A phenylalanine on a short helix lay at the heart of this site on the UPF0145 protein DI628_01160, from Pseudomonadota. Other hydrophobic residues flanked it, and a largely acidic helix and the edge of a strand completed the surface. The binder was a 115-residue nanobody. Every structure and outcome here came from a prediction model, and no binding was measured experimentally.

Target sequence: MLMITTNSVEGYRIRKYGPLVASEVVMGTNLFRDFFAKVRDVVGGRSGAFQEALKDARELVLQEMQEQAVAEGCNAVIGIDLDYGEISGGDKTMLLVAAQGTAVFIEPM

Starting nanobody: EVQLVESGGGLVQAGESLRLSCAASGSTSGITIMGWYRQPPGKQREGVAAITHSGSTEYAESVKGRFAISKANAKNTVYLQMNSLRPEDTAVYYCKVIRNGVNYWGQGTQVTVSS

The two are predicted to dock like this:
């Protein structure tokens, strides 16, 4: 499915405007460390774990938005905005990744 | 709010294989990582294998090369293929997911490996 940040797709017209679609996820900065928390020898620090967690979260929220768009009979999501936040508490930093956009049905002009 | 149902446990002989599955239902949006823990008789729970949404995997050292974790994205289902089973793999196997930073656990399924 086409997932873009612009409000239009060159060479296509919007036949149907669907609803706003949105998704969010809260997560730690190292997914494997969080999963294996009490098993130090299994979960080690990895270079790029934070970047991997952010990428995984972005892919997850976009996938959930796509599923919402499909359920509305749409074939694209336009005007996508991604927001990243930090939630701090105690010894742990949590990340918020949120996205929203407009589900549409587009067709070639 | 996430409900996890494991299946595929049983009694097998050493060297044989089993495939566990775990289906997540209920509020399944925001699951970032799924996988398996096990609790051997008289021991603490230990992590076995995990898979992220994007498909990255990690394994406990004791099962590397013998166990393989996979998932079916469309169904929020995770699988554990357990090959070359040993008596020390005998345990209750638990499905675990993390959704929005919160841990959820299944009821467990017994795996018994006889020599």
């Amino acid at each position: 499915m086409l997932m873009i940040t612009t409000n239009s797709v060159e060479g296509y017209r919007i036949r149907k405007y669907g609803p706003l679609v949105a998704s969010e996820v809260v997560m730690g900065t190292n997914l494997f460390r969080d999963f294996f928390a009490k098993v130090r020898d299994v979960v080690g620090g990895r270079s790029g774990a934070f970047q991997e967690a952010l990428k995984d979260a972005r892919e997850l929220v976009l996938q959930e938005m796509q599923e919402q768009a499909v359920a509305e009979g749409c074939n694209a999501v336009i005007g996508i905005d991604l927001d990243y936040g930090e939630i701090s508490g105690g010894d742990k930093t949590m990340l918020l990744v949120a996205a929203q956009g407009t589900a549409v049905f587009i067709e070639p002009m | 709010e996430v409900q996890l149902v494991e299946s595929g446990g049983g009694l097998v002989q050493a060297g044989e294989s089993l495939r566990l599955s775990c289906a997540a239902s209920g509020s399944t949006s925001g699951i970032t990582i799924m996988g398996w823990y096990r609790q051997p008789p008289g021991k603490q729970r230990e992590g076995v294998a995990a898979i992220t949404h994007s498909g990255s995997t990690e394994y406990a050292e004791s099962v590397k090369g013998r166990f393989a974790i996979s998932k079916a994205n469309a169904k929020n289902t995770v699988y554990l293929q357990m090959n070359s089973l040993r008596p020390e793999d005998t345990a209750v196997y638990y499905c675990k997911v993390i959704r929005n930073g919160v841990n959820y656990w299944g009821q467990g399924t017994q795996v018994t490996v006889s020599s």

Numbering runs sequentially along each chain, with no antibody scheme. At the start, the binder's Ile33, Tyr37, Ala50, Lys96 and Ile98 surrounded that phenylalanine, the target's Phe35. CDR2 reached the acidic helix, and CDR3 ran alongside the strand. Each step altered the template, meaning the best design so far, and was judged against it.

## Step 1: A50H

Ala50, in the binder's CDR2, nestled against the target's Phe32, Phe35 and Phe36. Replacing it with histidine was predicted to destabilize the complex severely, and the change was dropped. The model found no reliable arrangement of the two chains. Probably a space that suited a methyl group could not take a polar ring.

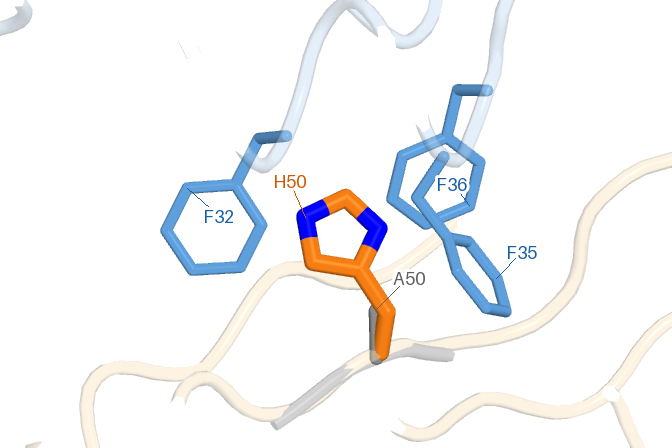
A50H overlaid on the template's pose near Phe32, Phe35 and Phe36, with the old side chain gray, the new one orange and target residues blue. The close-ups each come from a single predicted structure, whose polar contacts are dashed; the text follows the consensus of the predictions, so the two can differ.

## Step 2: S29Y, S54H and N100S

The binder's Ser29 grazed the target's Glu64, Ser54 hydrogen-bonded to Asp56, and Asn100 lay against Val25 while bonding to the Val26 backbone. Changing all three was expected to reduce affinity sharply, so the template stayed. With no trustworthy pose, the loss could not be assigned to any one change.

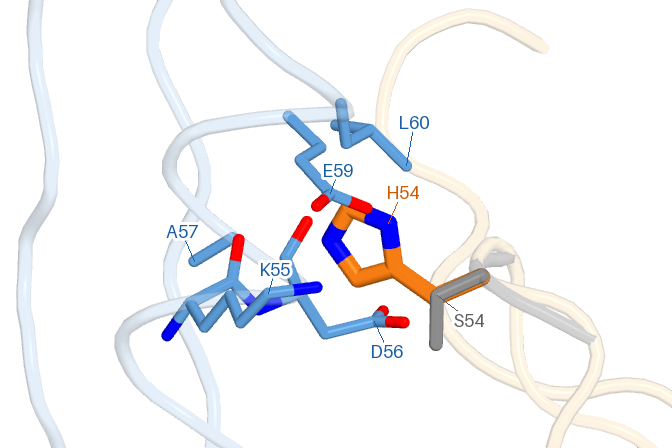
S54H overlaid on the template's pose, beside target Lys55, Asp56, Glu59 and Leu60.

## Step 3: M34R

Met34, in CDR1, only brushed the target's Phe35. Arginine left predicted affinity essentially unchanged and was not kept. It brushed the same ring, while the binder's Asn100 lost touch with the target's Val25. This side chain seemed to have little part in the interface.

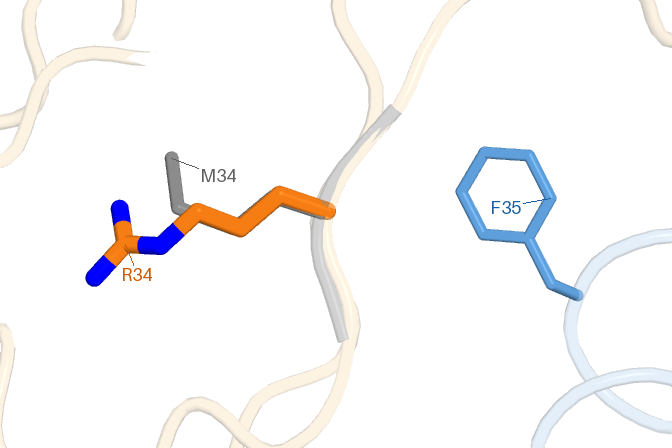
M34R beside the target's Phe35.

## Step 4: H53N

His53, in CDR2, rested on the target's Glu59, Leu60 and Gln63. The asparagine variant was predicted to destabilize the complex and was discarded. Its placement was uncertain, but a small amide would plausibly cover less of the helix than a ring did.

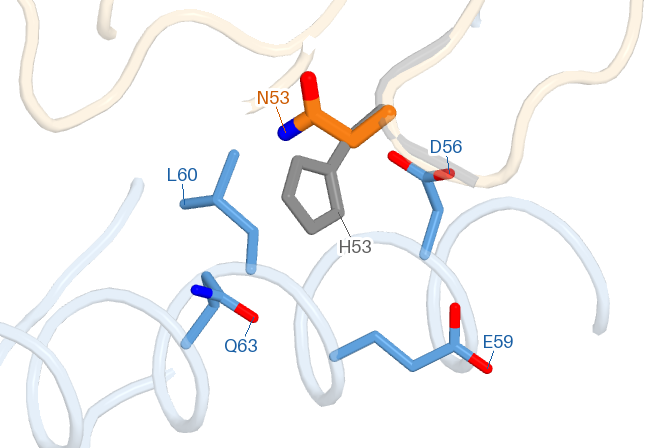
H53N overlaid on the template's pose, near target Asp56, Glu59, Leu60 and Gln63.

## Step 5: G30S, T32K and G101F

The binder's Gly30 and Gly101 made backbone hydrogen bonds to the target's Glu64 and Val26, respectively. Thr32 lightly touched Val25, Met27, Leu31, Asp56 and Leu60. Together the changes were expected to reduce affinity, and none was retained. No dependable pose emerged. Lysine may have suited those mostly hydrophobic neighbors poorly, though its effect was not isolated.

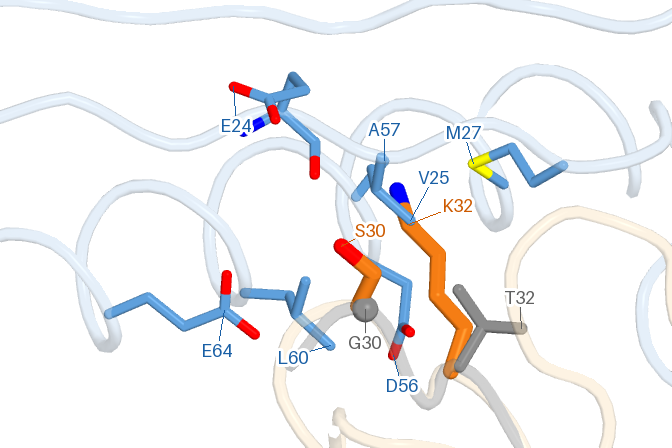
T32K and G30S overlaid on the template's pose, among target residues including Val25, Met27, Leu60 and Glu64.

## Step 6: S54R

Ser54, in CDR2, bonded to the target's Asp56 through both hydroxyl and backbone. Arginine here was predicted to destabilize the complex, leaving the template as it was. It formed a salt bridge with Asp56 but came close to the target's positive Lys55, and the serine's hydrogen bonds disappeared. The binder's Thr32 gained contact with Leu31, while His53 slipped off Glu59 and Gln63. The salt bridge apparently did not repay those costs.

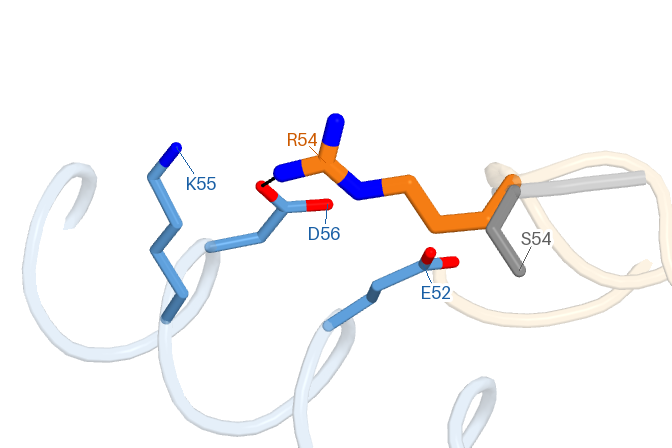
S54R near target Glu52, Lys55 and Asp56, with the old binder overlaid on the new pose.

## Step 7: T32L, S54R and E58M

The binder's Thr32 skimmed the hydrophobic patch around the target's Met27, and Ser54 bonded to Asp56. Glu58 lay on Phe32 and Phe36 and formed a salt bridge with Arg46. The combination was expected to enhance affinity and became the template.

Leu32 now fitted against the target's Val25, Met27, Leu31, Asp56, Ala57 and Leu60. Arg54 paired with both Glu52 and Asp56, kept the backbone bond to Asp56, and lay along Lys55 and Glu59. Met58 still covered the phenylalanines, and His53 hydrogen-bonded to Gln63. Since S54R alone had fared worse, the gain presumably needed at least one of the other changes, perhaps through better hydrophobic burial.

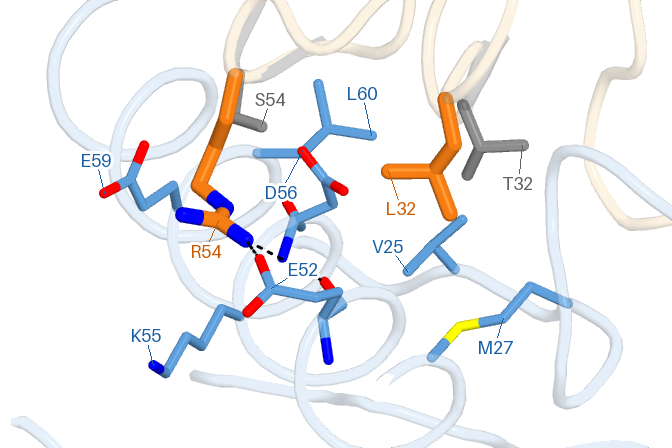
T32L and S54R among target residues including Val25, Met27, Glu52, Asp56 and Leu60.

## Step 8: G101D

Gly101, in CDR3, made a backbone-to-backbone hydrogen bond with the target's Val26. Aspartate made no appreciable difference to predicted stability and was not adopted. It preserved that bond, touched Val26 and Met94, and formed a salt bridge with Lys92, while the binder's Lys75 reached Leu60. Repulsion from the target's nearby Asp34 may have offset these additions.

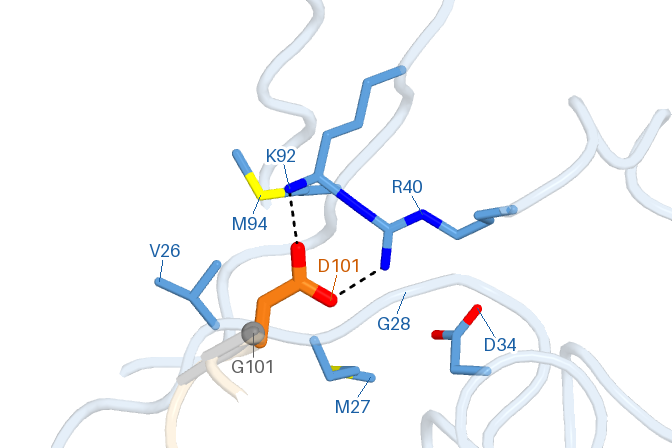
G101D with target residues including Val26, Asp34, Lys92 and Met94.

## Step 9: L32F

Leu32, in CDR1, filled the space between the target's strand and helices, touching Val25, Met27 and Leu60 among others. Phenylalanine was expected to reduce affinity greatly, so leucine stayed. The ring kept most of those neighbors but lost Val25. Although hydrogen bonds appeared elsewhere, the binder's Gly30 lost its bond to Glu64, and His53 left Glu59 and Leu60. The larger, rigid side chain seemed to have pried the loops out of position.

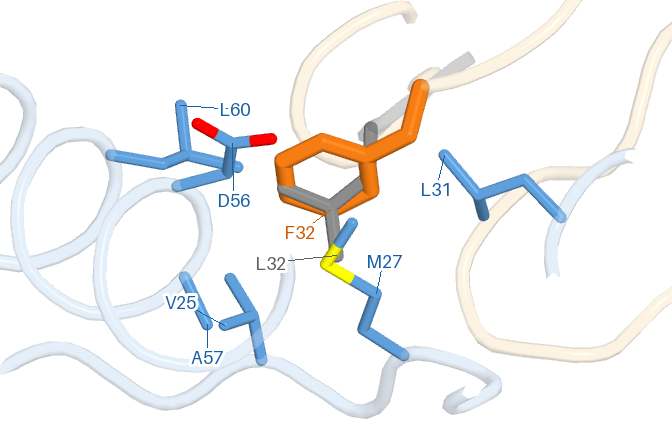
L32F among target Val25, Met27, Leu31, Asp56, Ala57 and Leu60.

## Step 10: A50I

The binder's Ala50 still sat against the target's Phe32, Phe35 and Phe36. With isoleucine, the complex was predicted to be strongly destabilized, and the template stood. No credible pose resulted. A polar ring and a hydrophobic branched chain had now both fared badly, which suggested that size was the limit.

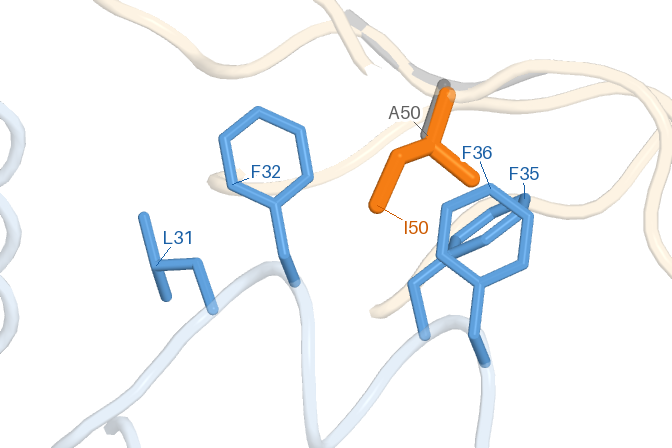
A50I overlaid on the template's pose, near target Leu31, Phe32, Phe35 and Phe36.

## Step 11: T52V

Thr52, in CDR2, touched the target's Leu31 and Phe32. Valine was expected to leave affinity about where it was, and threonine remained. The similarly shaped side chain kept both contacts and also reached Asp56. Thr52's original hydrogen bond to Asp56 was already absent from this template, so its hydroxyl probably mattered little.

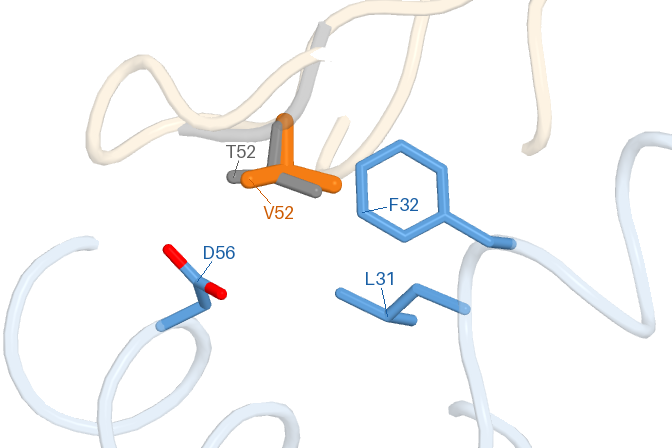
T52V beside target Leu31, Phe32 and Asp56.

## Step 12: H53F

The binder's His53 lay on the target's Glu59 and Leu60 and hydrogen-bonded to Gln63. Phenylalanine was predicted to stabilize the complex and joined the template. It gave up the hydrogen bond but spread across Asp56, Glu59, Leu60 and Gln63. Even on an acidic helix, a leucine and the carbon stems of polar side chains can form a nonpolar shelf, which likely suited the ring.

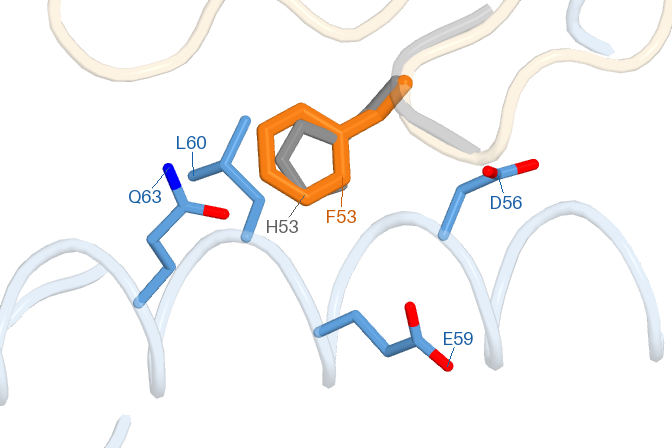
H53F against target Asp56, Glu59, Leu60 and Gln63.

## Step 13: M58E

Met58, in CDR2, covered the target's Phe32 and Phe36. Restoring glutamate had no clear effect on expected affinity, and methionine was left in place. Glutamate touched the same rings without recovering its salt bridge to Arg46. This pointed to Leu32, perhaps together with Arg54, as the likelier source of the gain in step 7.

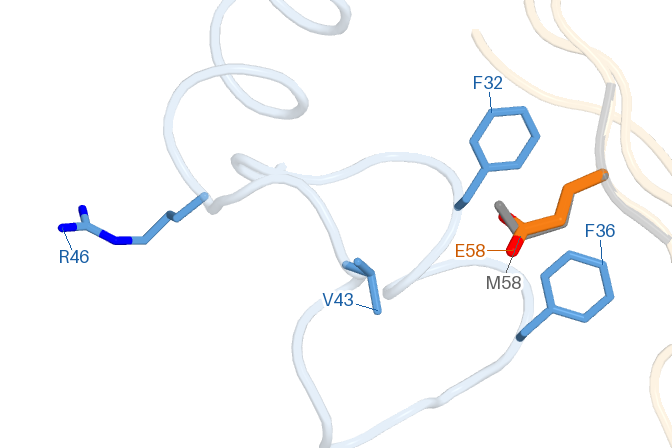
M58E near target Phe32, Phe36, Val43 and Arg46.

## Step 14: S29M, G35P and F53I

The binder's Ser29 and Gly35 made only glancing contact with the target's Glu64 and Phe35, respectively, while Phe53 lay across the acidic helix. The three changes were predicted to destabilize the complex badly and were rejected. The model could not place the variant with confidence. Proline may have distorted the binder's own strand, or the ring may have been missed, but these effects could not be separated.

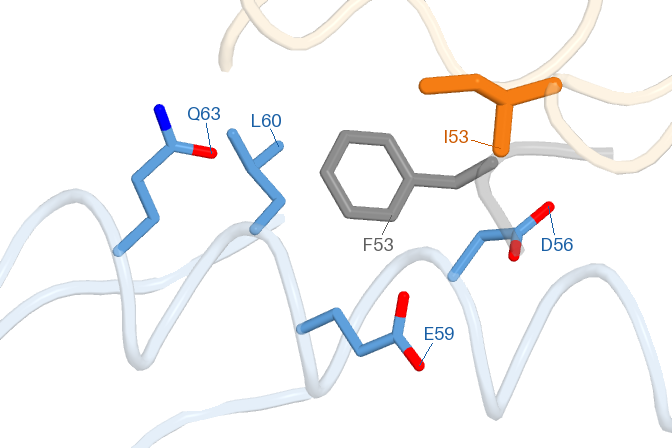
F53I near target Asp56, Glu59, Leu60 and Gln63.

## Step 15: G30W

Gly30, in CDR1, bonded through its backbone to the target's Glu64. Tryptophan was expected to reduce affinity drastically and was not carried forward. The pose was unreliable, but with the loop so close to the helix, there was probably no room for an indole.

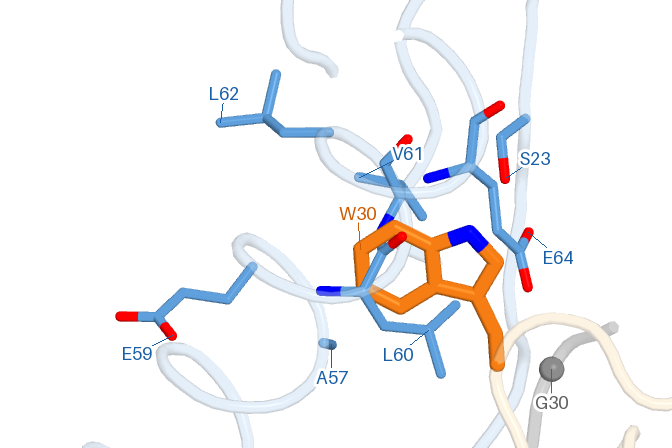
G30W overlaid on the template's pose, near target residues including Ser23, Leu60, Val61 and Glu64.

## Step 16: I33G

Ile33, in CDR1, pressed against the target's Leu31, Phe32 and Phe35. Removing its side chain was predicted to destabilize the complex heavily, so isoleucine was retained. No convincing pose remained. Glycine would be likely both to leave a hole in the hydrophobic center and to loosen the loop.

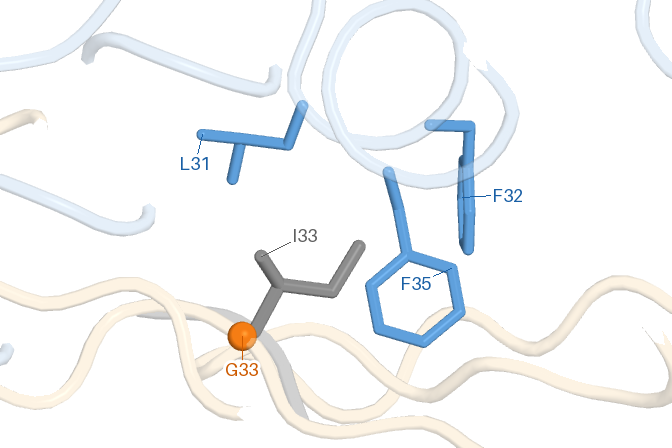
I33G overlaid on the template's pose, beside target Leu31, Phe32 and Phe35.

## Step 17: G101D

The binder's Gly101, still bonded to the target's Val26 backbone, was again changed to aspartate, now with Phe53 present. This time the change was expected to enhance affinity, and it entered the template. Asp101 repeated its step 8 contacts, including the Lys92 salt bridge and the approach to Asp34. It also touched Met27 and hydrogen-bonded to the Gly28 backbone, while the binder's Tyr37 gained a bond to the Phe36 backbone. Slightly better seating may have tipped the balance, though the contacts did not show how Phe53 would cause that.

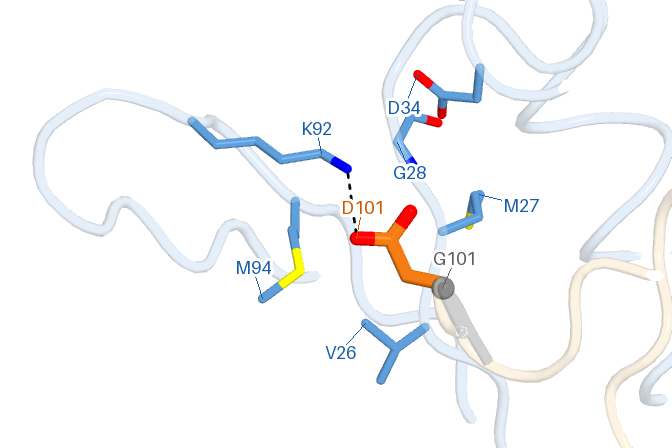
G101D among target Val26, Met27, Gly28, Asp34, Lys92 and Met94.

## Step 18: G30S

The binder's Gly30 still held the target's Glu64 through its backbone. With serine, predicted stability was much the same, and glycine stayed. Ser30 kept that bond, added one to the Glu24 backbone and touched Val25. Meanwhile the binder's Asn100 lost contact with Val25, and Asp101 its side-chain contacts with Val26 and Met27. A small residue evidently fitted, with gains and losses seeming to cancel.

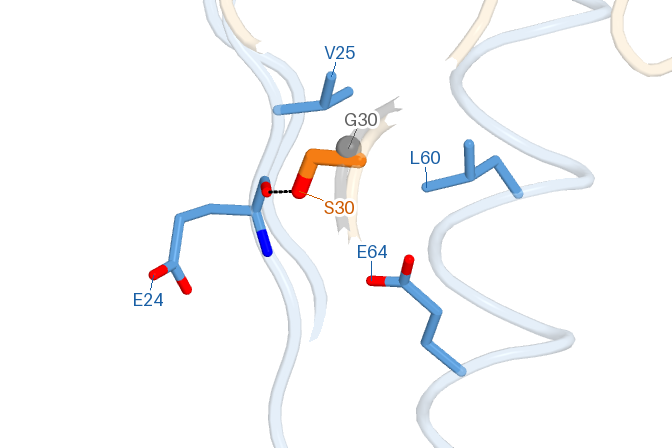
G30S near target Glu24, Val25, Leu60 and Glu64.

## Step 19: F53P

Phe53, in CDR2, spanned the target's Asp56, Glu59, Leu60 and Gln63. A large reduction in affinity was expected from proline, and it was set aside. The model gave no secure pose. Proline would remove the broad aromatic face and might also distort the loop carrying Arg54.

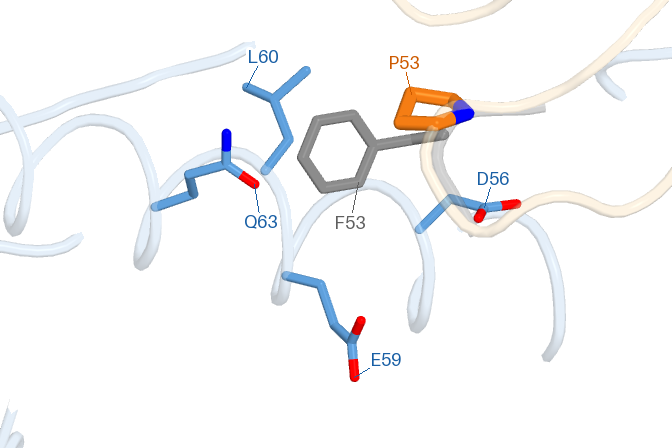
F53P overlaid on the template's pose, near target Asp56, Glu59, Leu60 and Gln63.

## The final design

The best design was the template from step 17, carrying T32L, H53F, S54R, E58M and G101D. Its interface was modelled with confidence, and it was expected to have far higher affinity than the starting nanobody.

Final sequence: EVQLVESGGGLVQAGESLRLSCAASGSTSGILIMGWYRQPPGKQREGVAAITFRGSTMYAESVKGRFAISKANAKNTVYLQMNSLRPEDTAVYYCKVIRNDVNYWGQGTQVTVSS

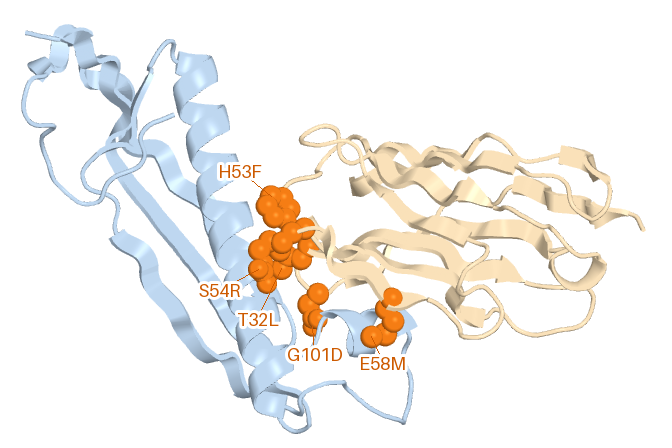
The final complex, with the target pale blue, the binder pale orange and side chains that differ from the start as orange spheres.

## What the target wants

The predictions favored a close hydrophobic fit around the target's Leu31, Phe32, Phe35 and Phe36, with the binder's Ile33 supplying bulk and Ala50 staying small. The binder's Tyr37, Lys96 and Ile98 also surrounded Phe35, but were never varied. Leucine at binder position 32 suited the patch formed by Val25, Met27 and Leu60, and phenylalanine at 53 suited the face of the acidic helix.

Charged residues depended on context. The binder's Asp101 could pair with the target's Lys92 while keeping its backbone bond to Val26, but improved the prediction only in the template containing Phe53. Arg54 could reach the target's Glu52 and Asp56, yet was unfavorable when introduced alone. Binder positions 34, 52 and 58 each tolerated the alternative tried, and position 30 accepted glycine or serine.

The predictions argued against enlarging binder position 50, putting tryptophan at 30 or phenylalanine at 32, stripping the side chain from 33, and replacing the ring at 53 with asparagine or proline.